Researcher: The target is the YodL-like protein of Bacillus coahuilensis: MWEKVAQKTFFEYELTLYQTEQFGDKKGYQLVHRDTILGSTHDFALEVLYKMLNVQDSIPADYKGRYVSTGDIVQIDEGRKGSTFYRLEVGGWNRINRIHLR

The starting binder is a nanobody, numbered sequentially rather than by an antibody scheme: EVQLAESGGGLVEPGGSLRLSCAASGRIFNIIQTGWGRQAPGKQRELVATIFGRDLTVYVDSVKGRFTISRDNAKNTVYLQMNSLKPEDTAVYYCNALEEVGPGKSEASWGQGTQVTVSS

Modelled complex:
């Protein structure tokens, strides 16, 4: 009982990062990274991803994107709960409608 | 398999400090993220601190500045230093680890928990 509950009370989030070809573009988003991150909230997981891809020594060797910056979009997939989309803006990550991933 | 054993919990007065330890054993080679979660009575379990990469850390806001996660790779041990404890910190604290077990595949492991009680 406890082992099943313990495994389901911490969230494994699938995060997909999208970037445009150039900083400032408003469309042309492409997948540049996907990762699984443990967290209890979306904000926690987004901060882990941000630090992972903004500190040189932590960036995966096969990562081809820019440092994560304003305008970048993250999709958080929670399986049956569906997906939530966030765009990095001044002041932090803001929830957005999927239609902005163009 | 990864096995996690917590220790260091106990009863402490508000404003006090505790240090939790989590010893990892078994198949620990591919651990990519470790951390601490907690579950207070009547609340959902939450991750409060994690450490990954070259000692990068993330904390929830409610513990920032009071809790510090660290690790000793030579001992395969993760610590949670908890200072300025408040009654709201009362919970069972669980160690956790995320292991990469194949291409694009990860598995989480959890300890059995250690009780922390902050009471005046």
């Amino acid at each position: 009982m406890w082992e099943k509950v313990a495994q389901k009370t911490f969230f494994e989030y699938e995060l997909t990062l999208y970037q445009t070809e150039q900083f400032g573009d408003k469309k042309g988003y492409q997948l540049v990274h996907r990762d699984t991150i443990l967290g209890s909230t979306h904000d926690f997981a987004l901060e882990v991803l941000y630090k992972m891809l903004n500190v040189q020594d932590s960036i995966p060797a096969d990562y081809k994107g820019r440092y994560v910056s304003t305008g970048d979009i993250v999709q958080i997939d929670e399986g049956r709960k569906g997906s939530t989309f966030y765009r990095l803006e001044v002041g932090g990550w803001n929830r957005i409608n999927r239609i902005h991933l163009r | 398999e990864v096995q996690l054993a917590e220790s260091g919990g106990g009863l402490v007065e508000p404003g006090g400090s505790l240090r939790l330890s989590c010893a990892a054993s078994g198949r620990i080679f591919n651990i990519i993220q470790t951390g601490w979660g907690r579950q207070a009575p009547g609340k959902q379990r939450e991750l409060v601190a994690t450490i990954f990469g070259r000692d990068l850390t993330v904390y929830v806001d409610s513990v920032k500045g009071r809790f510090t996660i660290s690790r000793d790779n030579a001992k395969n041990t993760v610590y949670l230093q908890m200072n300025s404890l408040k009654p709201e910190d009362t919970a069972v604290y669980y160690c956790n680890a995320l292991e990469e077990v194949g291409p694009g595949k990860s598995e989480a492991s959890w300890g059995q928990g250690t009780q922390v009680t902050v009471s005046s």

How does it sit?

Modeller: All structures and binding effects here are predictions, and none of these binders has been made or tested. In CDR2, Thr50, Phe52, Leu56 and Val58 cover the target's helical face around Phe44, Val48 and Lys51, while Arg54 forms a salt bridge with target Asp57. Gln33 in CDR1 and Leu98 in CDR3 meet Leu38 on a target strand. Framework residues Arg45 and Trp110 lie against the target's loop residue Phe10.

Researcher: What does Phe52Ile/Leu98Ile do?

Modeller: It scores far below the starting design. Phe52 rests on target Val48, Lys51 and Met52, and Leu98 on Leu38, but the variant cannot be placed reliably. Isoleucine branches close to the backbone and may fit either site poorly.

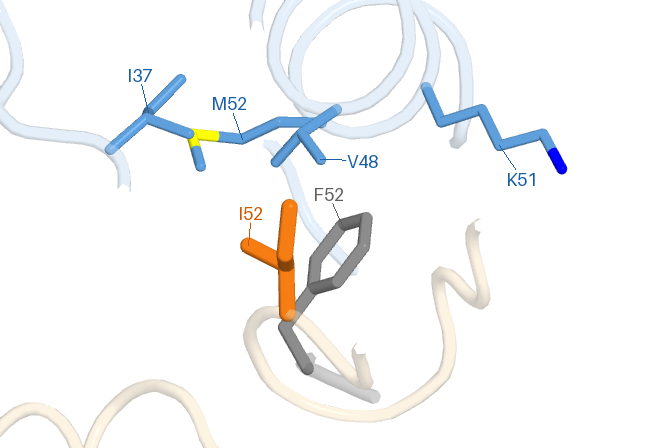
Phe52Ile overlaid on the earlier pose, with the old side chain gray, the new one orange, and target Ile37, Val48, Lys51 and Met52 blue. Throughout, dashed lines are the polar contacts of just the one model drawn; only those that persist from model to model count as bonds in the text.

Researcher: And Val58Thr/Tyr59Trp, in CDR2?

Modeller: The predicted effect is strongly negative, with no dependable pose. Val58 sits against target Phe44, Glu47 and Val48, while Tyr59 only grazes Phe44. A hydroxyl in that largely oily patch could be costly, as could tryptophan's bulk.

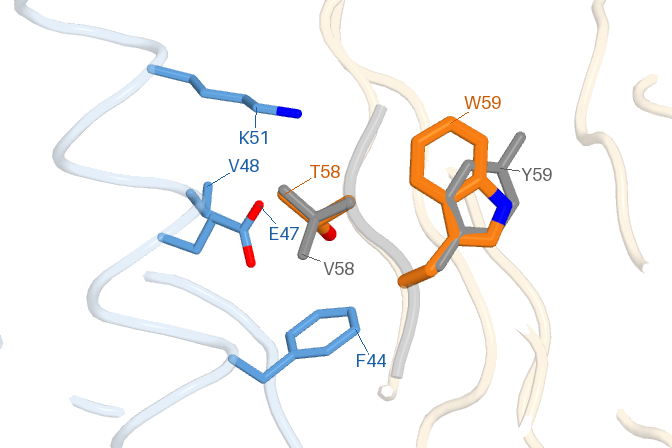
Val58Thr/Tyr59Trp on the earlier pose, beside target Phe44, Glu47, Val48 and Lys51.

Researcher: What about Arg54Lys/Asp55Ile in the same loop?

Modeller: It comes out far behind in the prediction, and its placement is uncertain. It replaces both the arginine paired with target Asp57 and an aspartate that has no steady partner.

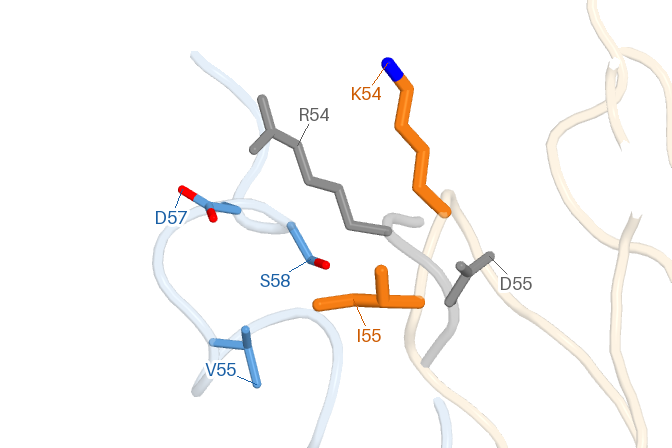
Arg54Lys/Asp55Ile on the earlier pose, near target Val55, Asp57 and Ser58.

Researcher: And Arg54Lys alone?

Modeller: That scores above the start and becomes the incumbent, the design that further mutations build on. Lysine loses the salt bridge but stays against target Asp57, and its backbone hydrogen-bonds to Ser58. This points to Asp55Ile as the liability in the previous pair.

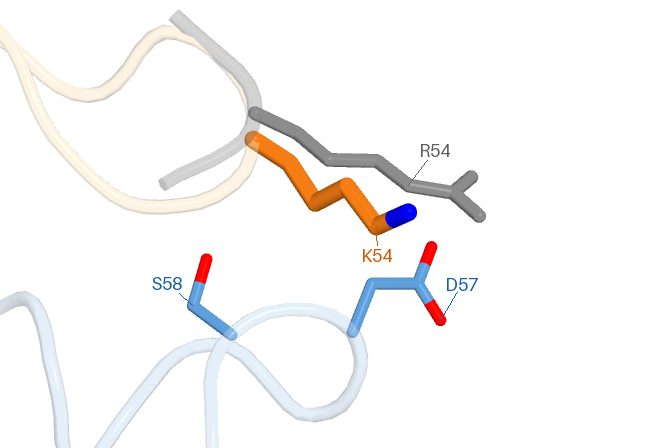
Arg54Lys beside target Asp57 and Ser58.

Researcher: How does Phe52His/Thr57Ile fare?

Modeller: It comes out ahead in the prediction, and both mutations are kept. His52 retains target Val48 but trades Lys51 and Met52 for the strand residues Asp35 and Ile37, hydrogen-bonding to Asp35 as phenylalanine's ring cannot. Binder position 57 loses its backbone bond to Lys51. Framework contacts shift too, and neither mutation can take sole credit.

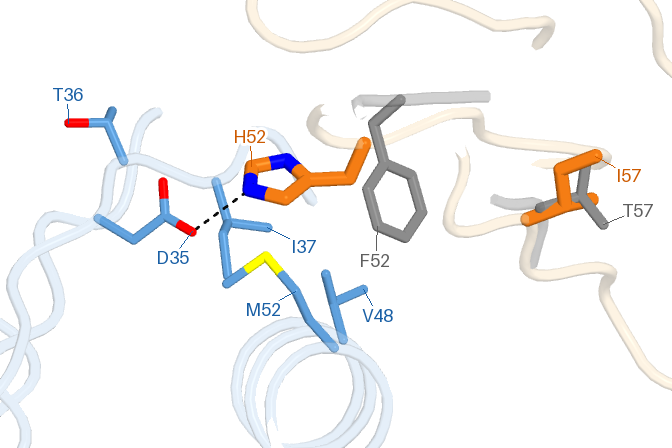
Phe52His/Thr57Ile, with the old binder overlaid on the new pose, near target Asp35, Ile37, Val48 and Met52.

Researcher: What of Thr50Ala/Leu56Met?

Modeller: This variant scores below the incumbent. Alanine no longer reaches target Phe44, and methionine keeps Lys51 and Met52 but loses Val48. Thinner coverage of the helix is a plausible cause.

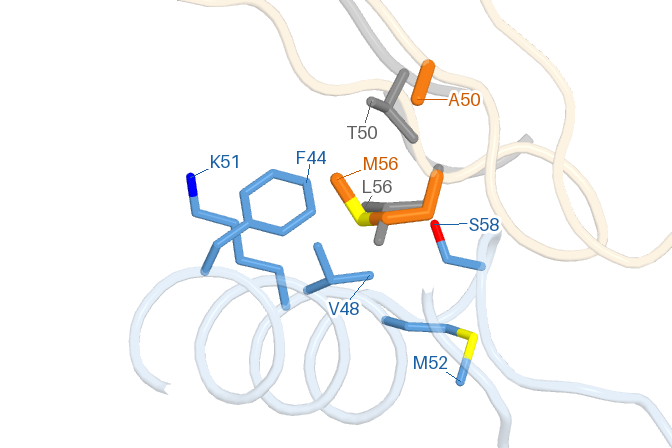
Thr50Ala/Leu56Met with target Phe44, Val48, Lys51 and Met52.

Researcher: And Thr50Met with Ala108Lys in CDR3?

Modeller: The predicted effect of Thr50Met/Ala108Lys is negative. Met50 reaches target Val48 as well as Phe44, and Lys108 gives up Leu38 while bonding to the backbone of Phe10. Binder Val58 loses Phe44, and Arg45 its bond to target Thr9, so the losses may outweigh the gains.

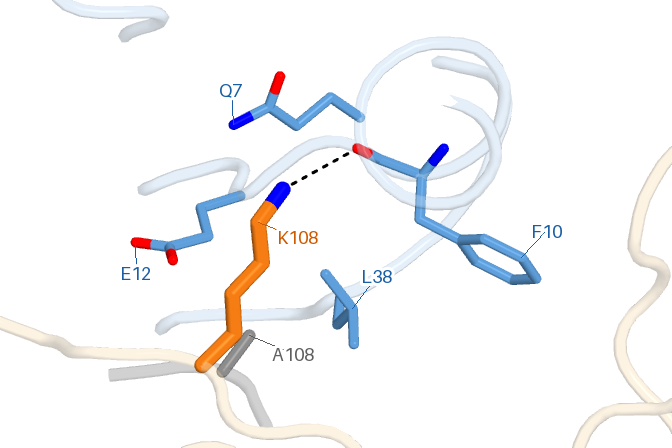
Ala108Lys with target Gln7, Phe10, Glu12 and Leu38.

Researcher: What happens with His52Leu?

Modeller: It scores far below the incumbent and has no trustworthy pose. Leucine can neither hydrogen-bond to target Asp35 nor supply the flat ring that histidine and phenylalanine share, and both features may matter.

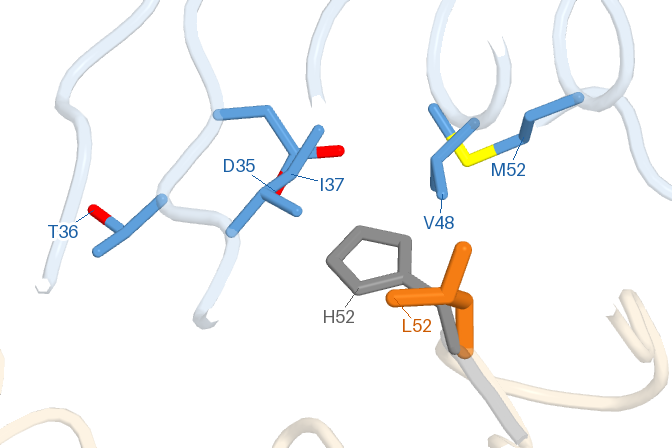
His52Leu on the earlier pose, near target Asp35, Ile37 and Val48.

Researcher: And Asn96Asp/Ser106Asp, in CDR3?

Modeller: That falls far behind in the prediction, with no clear placement. Asn96 touches target Leu38, and Ser106 hydrogen-bonds to Glu12. Added negative charge near that glutamate is probably repelled.

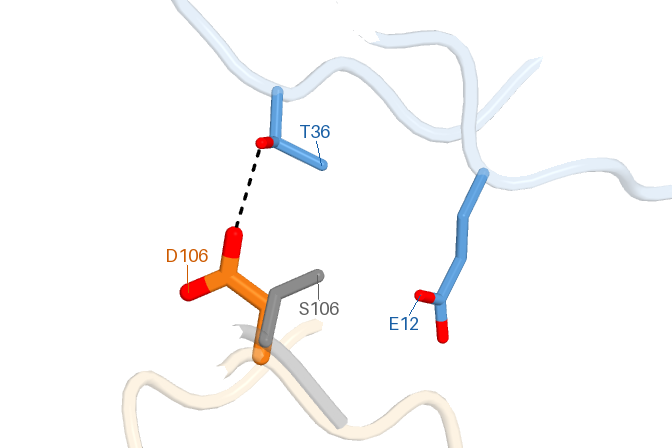
Ser106Asp with target Glu12 and Thr36.

Researcher: How about Val58Leu/Leu98Met?

Modeller: The predicted effect is heavily negative. In the incumbent, Val58 meets target Phe44, and Leu98 lies across Glu12, Thr36 and Ile37. Both replacements stay hydrophobic, which suggests a problem of shape, but there is no reliable pose to confirm it.

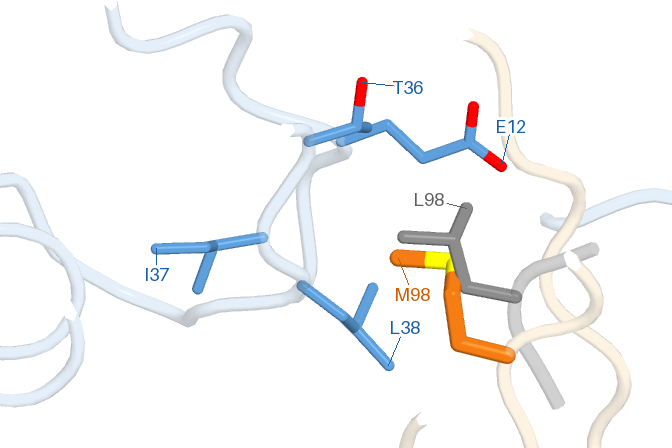
Leu98Met with target Glu12, Thr36, Ile37 and Leu38.

Researcher: And Ile32Val/Lys54Gln, spanning CDR1 and CDR2?

Modeller: It scores far below the incumbent and cannot be positioned with confidence. Ile32 only brushes target Thr36, and Lys54 now hardly reaches Asp57, so the contacts do not explain the drop.

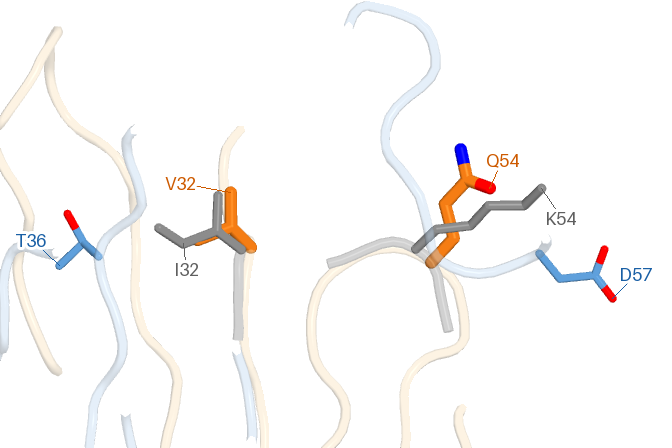
Ile32Val/Lys54Gln on the earlier pose, with target Thr36 and Asp57.

Researcher: What does Leu98Val do by itself?

Modeller: It comes out far behind in the prediction, without a settled pose. The shorter, beta-branched valine may be unable to span target Glu12, Thr36 and Ile37 as leucine does.

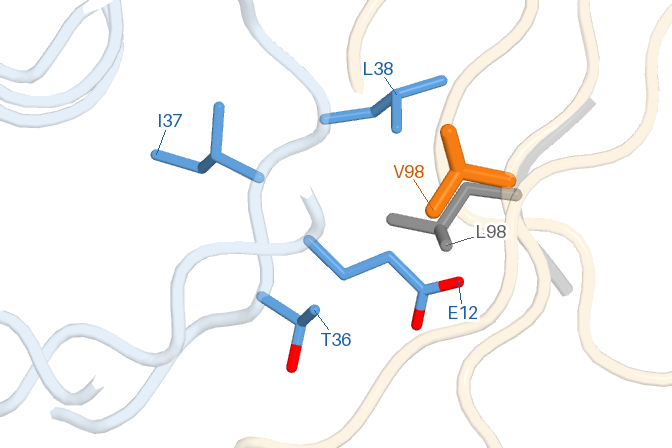
Leu98Val on the earlier pose, by target Glu12, Thr36, Ile37 and Leu38.

Researcher: And Ile32Tyr?

Modeller: Its predicted effect is strongly negative, although tyrosine turns a glancing touch on target Thr36 into packing and a bond to its backbone. Binder His52 stops packing against Asp35, and Arg45 rearranges its contacts. The large ring may gain its own grip by displacing the rest of the interface.

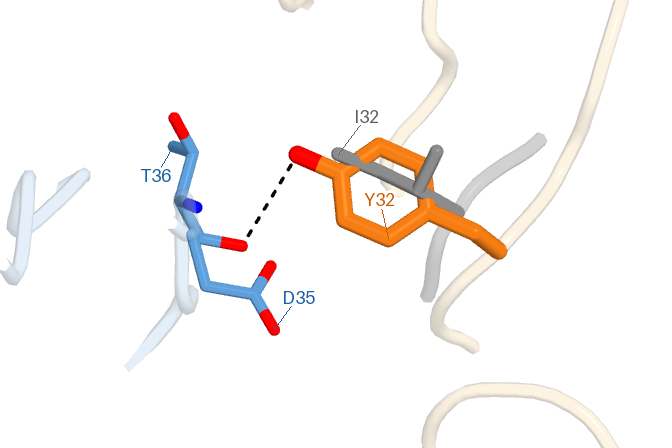
Ile32Tyr beside target Asp35 and Thr36.

Researcher: What about Asp55Asn/Ser106Thr?

Modeller: It scores above the incumbent and replaces it. Where Asp55 only skims the target, Asn55 hydrogen-bonds to Ser58 and the backbone of Asp57. Thr106 keeps the bond to target Glu12 and adds packing on Thr36. Removing a charge near Asp57 could help, as could the extra methyl group, but their shares are unknown.

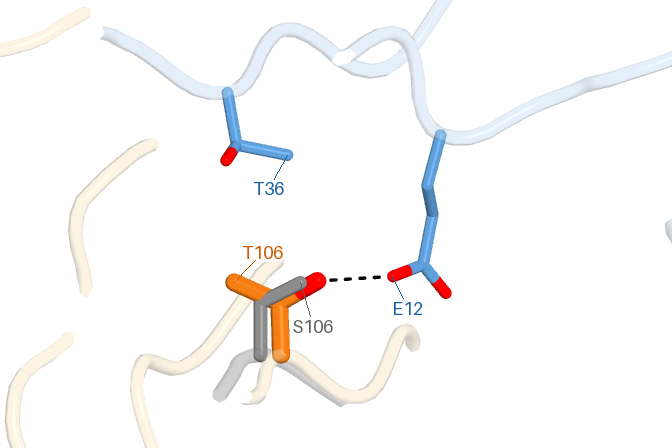
Ser106Thr beside target Glu12 and Thr36.

Researcher: And Leu56Thr?

Modeller: The predicted effect is positive, so it is carried forward. Threonine keeps target Lys51 and Met52 while releasing Val48 and Ser58. Binder Asn55 now packs against Ser58, Val58 against Glu47, and Leu47 against Gly39. The smaller side chain may let the binder settle closer.

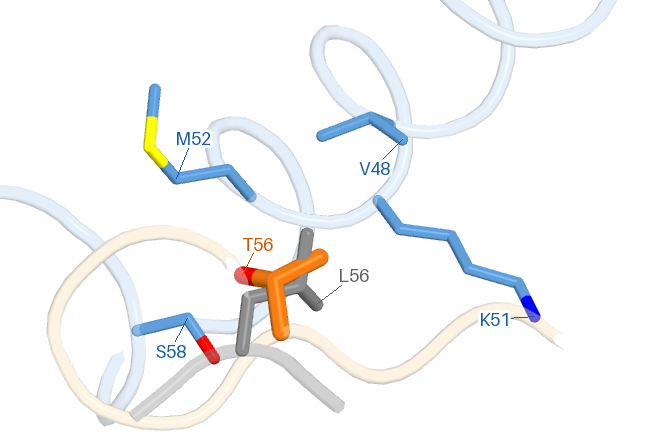
Leu56Thr with target Val48, Lys51, Met52 and Ser58.

Researcher: How does His52Tyr/Leu98Pro do?

Modeller: It lands far behind in the prediction. Tyrosine keeps the bond to target Asp35 and adds Thr36 and Met52. Proline exchanges Glu12, Thr36 and Ile37 for Leu38, and binder Thr106 loses Thr36. Proline may distort CDR3, though tyrosine's size could also contribute.

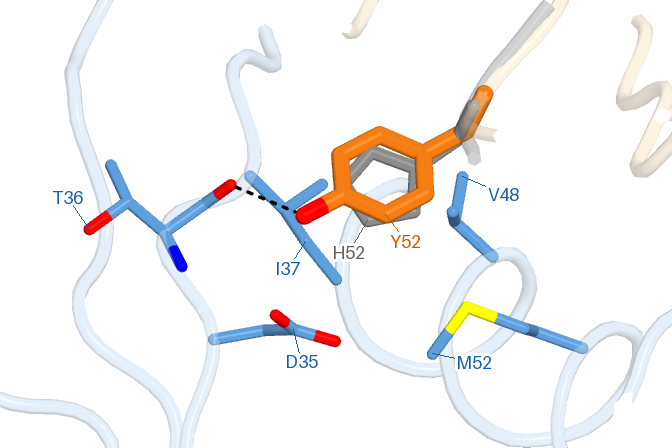
His52Tyr with target Asp35, Thr36, Ile37, Val48 and Met52.

Researcher: And Leu98Phe?

Modeller: It scores about level with the incumbent, so leucine stays. Phenylalanine preserves the contacts with target Glu12, Thr36 and Ile37 and adds Leu38, suggesting room for a ring but little benefit.

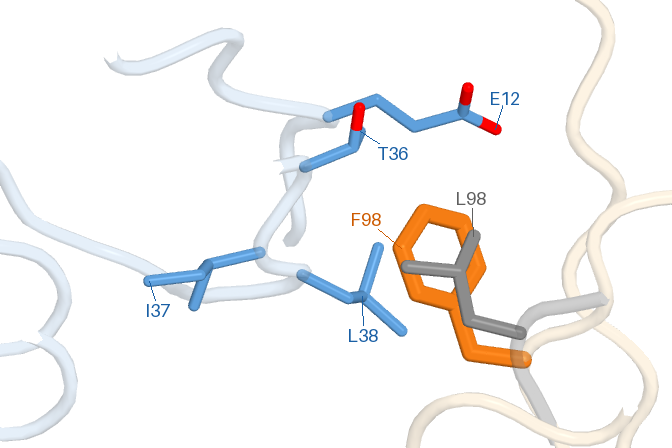
Leu98Phe against target Glu12, Thr36, Ile37 and Leu38.

Researcher: What about Lys54Pro/Thr56Val?

Modeller: That scores far below the incumbent. Proline loses lysine's hydrogen bond to the backbone of target Asp57, while valine keeps Met52 but swaps Lys51 for Val48. The lost bond, a constrained loop or the missing hydroxyl could each be responsible.

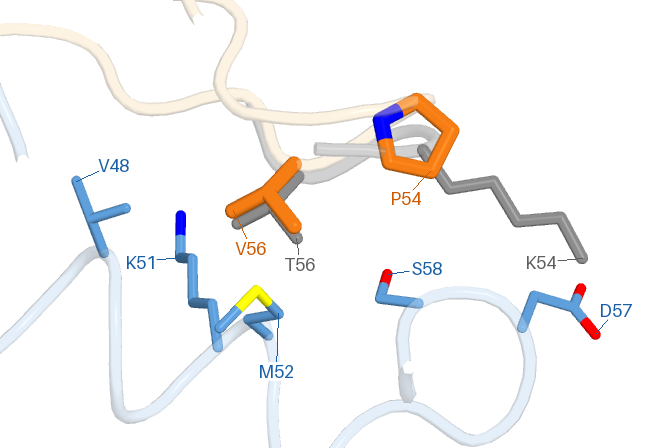
Lys54Pro/Thr56Val with target Val48, Lys51, Met52 and Asp57.

Researcher: Which design is best overall?

Modeller: The one carrying Phe52His/Arg54Lys/Asp55Asn/Leu56Thr/Thr57Ile/Ser106Thr. It scores far above the start, with a confidently predicted interface: EVQLAESGGGLVEPGGSLRLSCAASGRIFNIIQTGWGRQAPGKQRELVATIHGKNTIVYVDSVKGRFTISRDNAKNTVYLQMNSLKPEDTAVYYCNALEEVGPGKTEASWGQGTQVTVSS

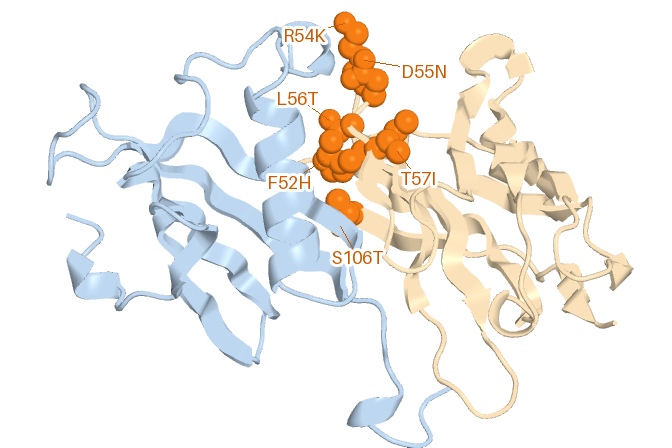
The final complex, with the target pale blue, the binder pale orange and the mutated side chains as orange spheres.

Researcher: So what does this target want from a binder?

Modeller: The predictions favor closely fitted hydrophobic contacts edged with hydrogen bonds. Binder Leu47, Thr50 and Val58 cover target Phe44, Arg45 and Trp110 meet Phe10, and Gln33 holds Leu38, though none of these is varied alone. Position 98 suits leucine or phenylalanine, which reach across the target's strands.

In CDR2, they favor histidine at 52 facing target Asp35, lysine at 54 and asparagine at 55 beside target Asp57 and Ser58, and a compact threonine at 56. In CDR3, threonine at 106 pairs with target Glu12. Of these gains, only Arg54Lys and Leu56Thr are isolated.

They disfavor leucine at 52, valine at 98 and tyrosine at 32. Paired mutations also caution against isoleucine at 55, acidic residues near target Glu12 and prolines in the contacting loops. Extra contacts at one position do not ensure better predicted binding, especially when contacts elsewhere are lost.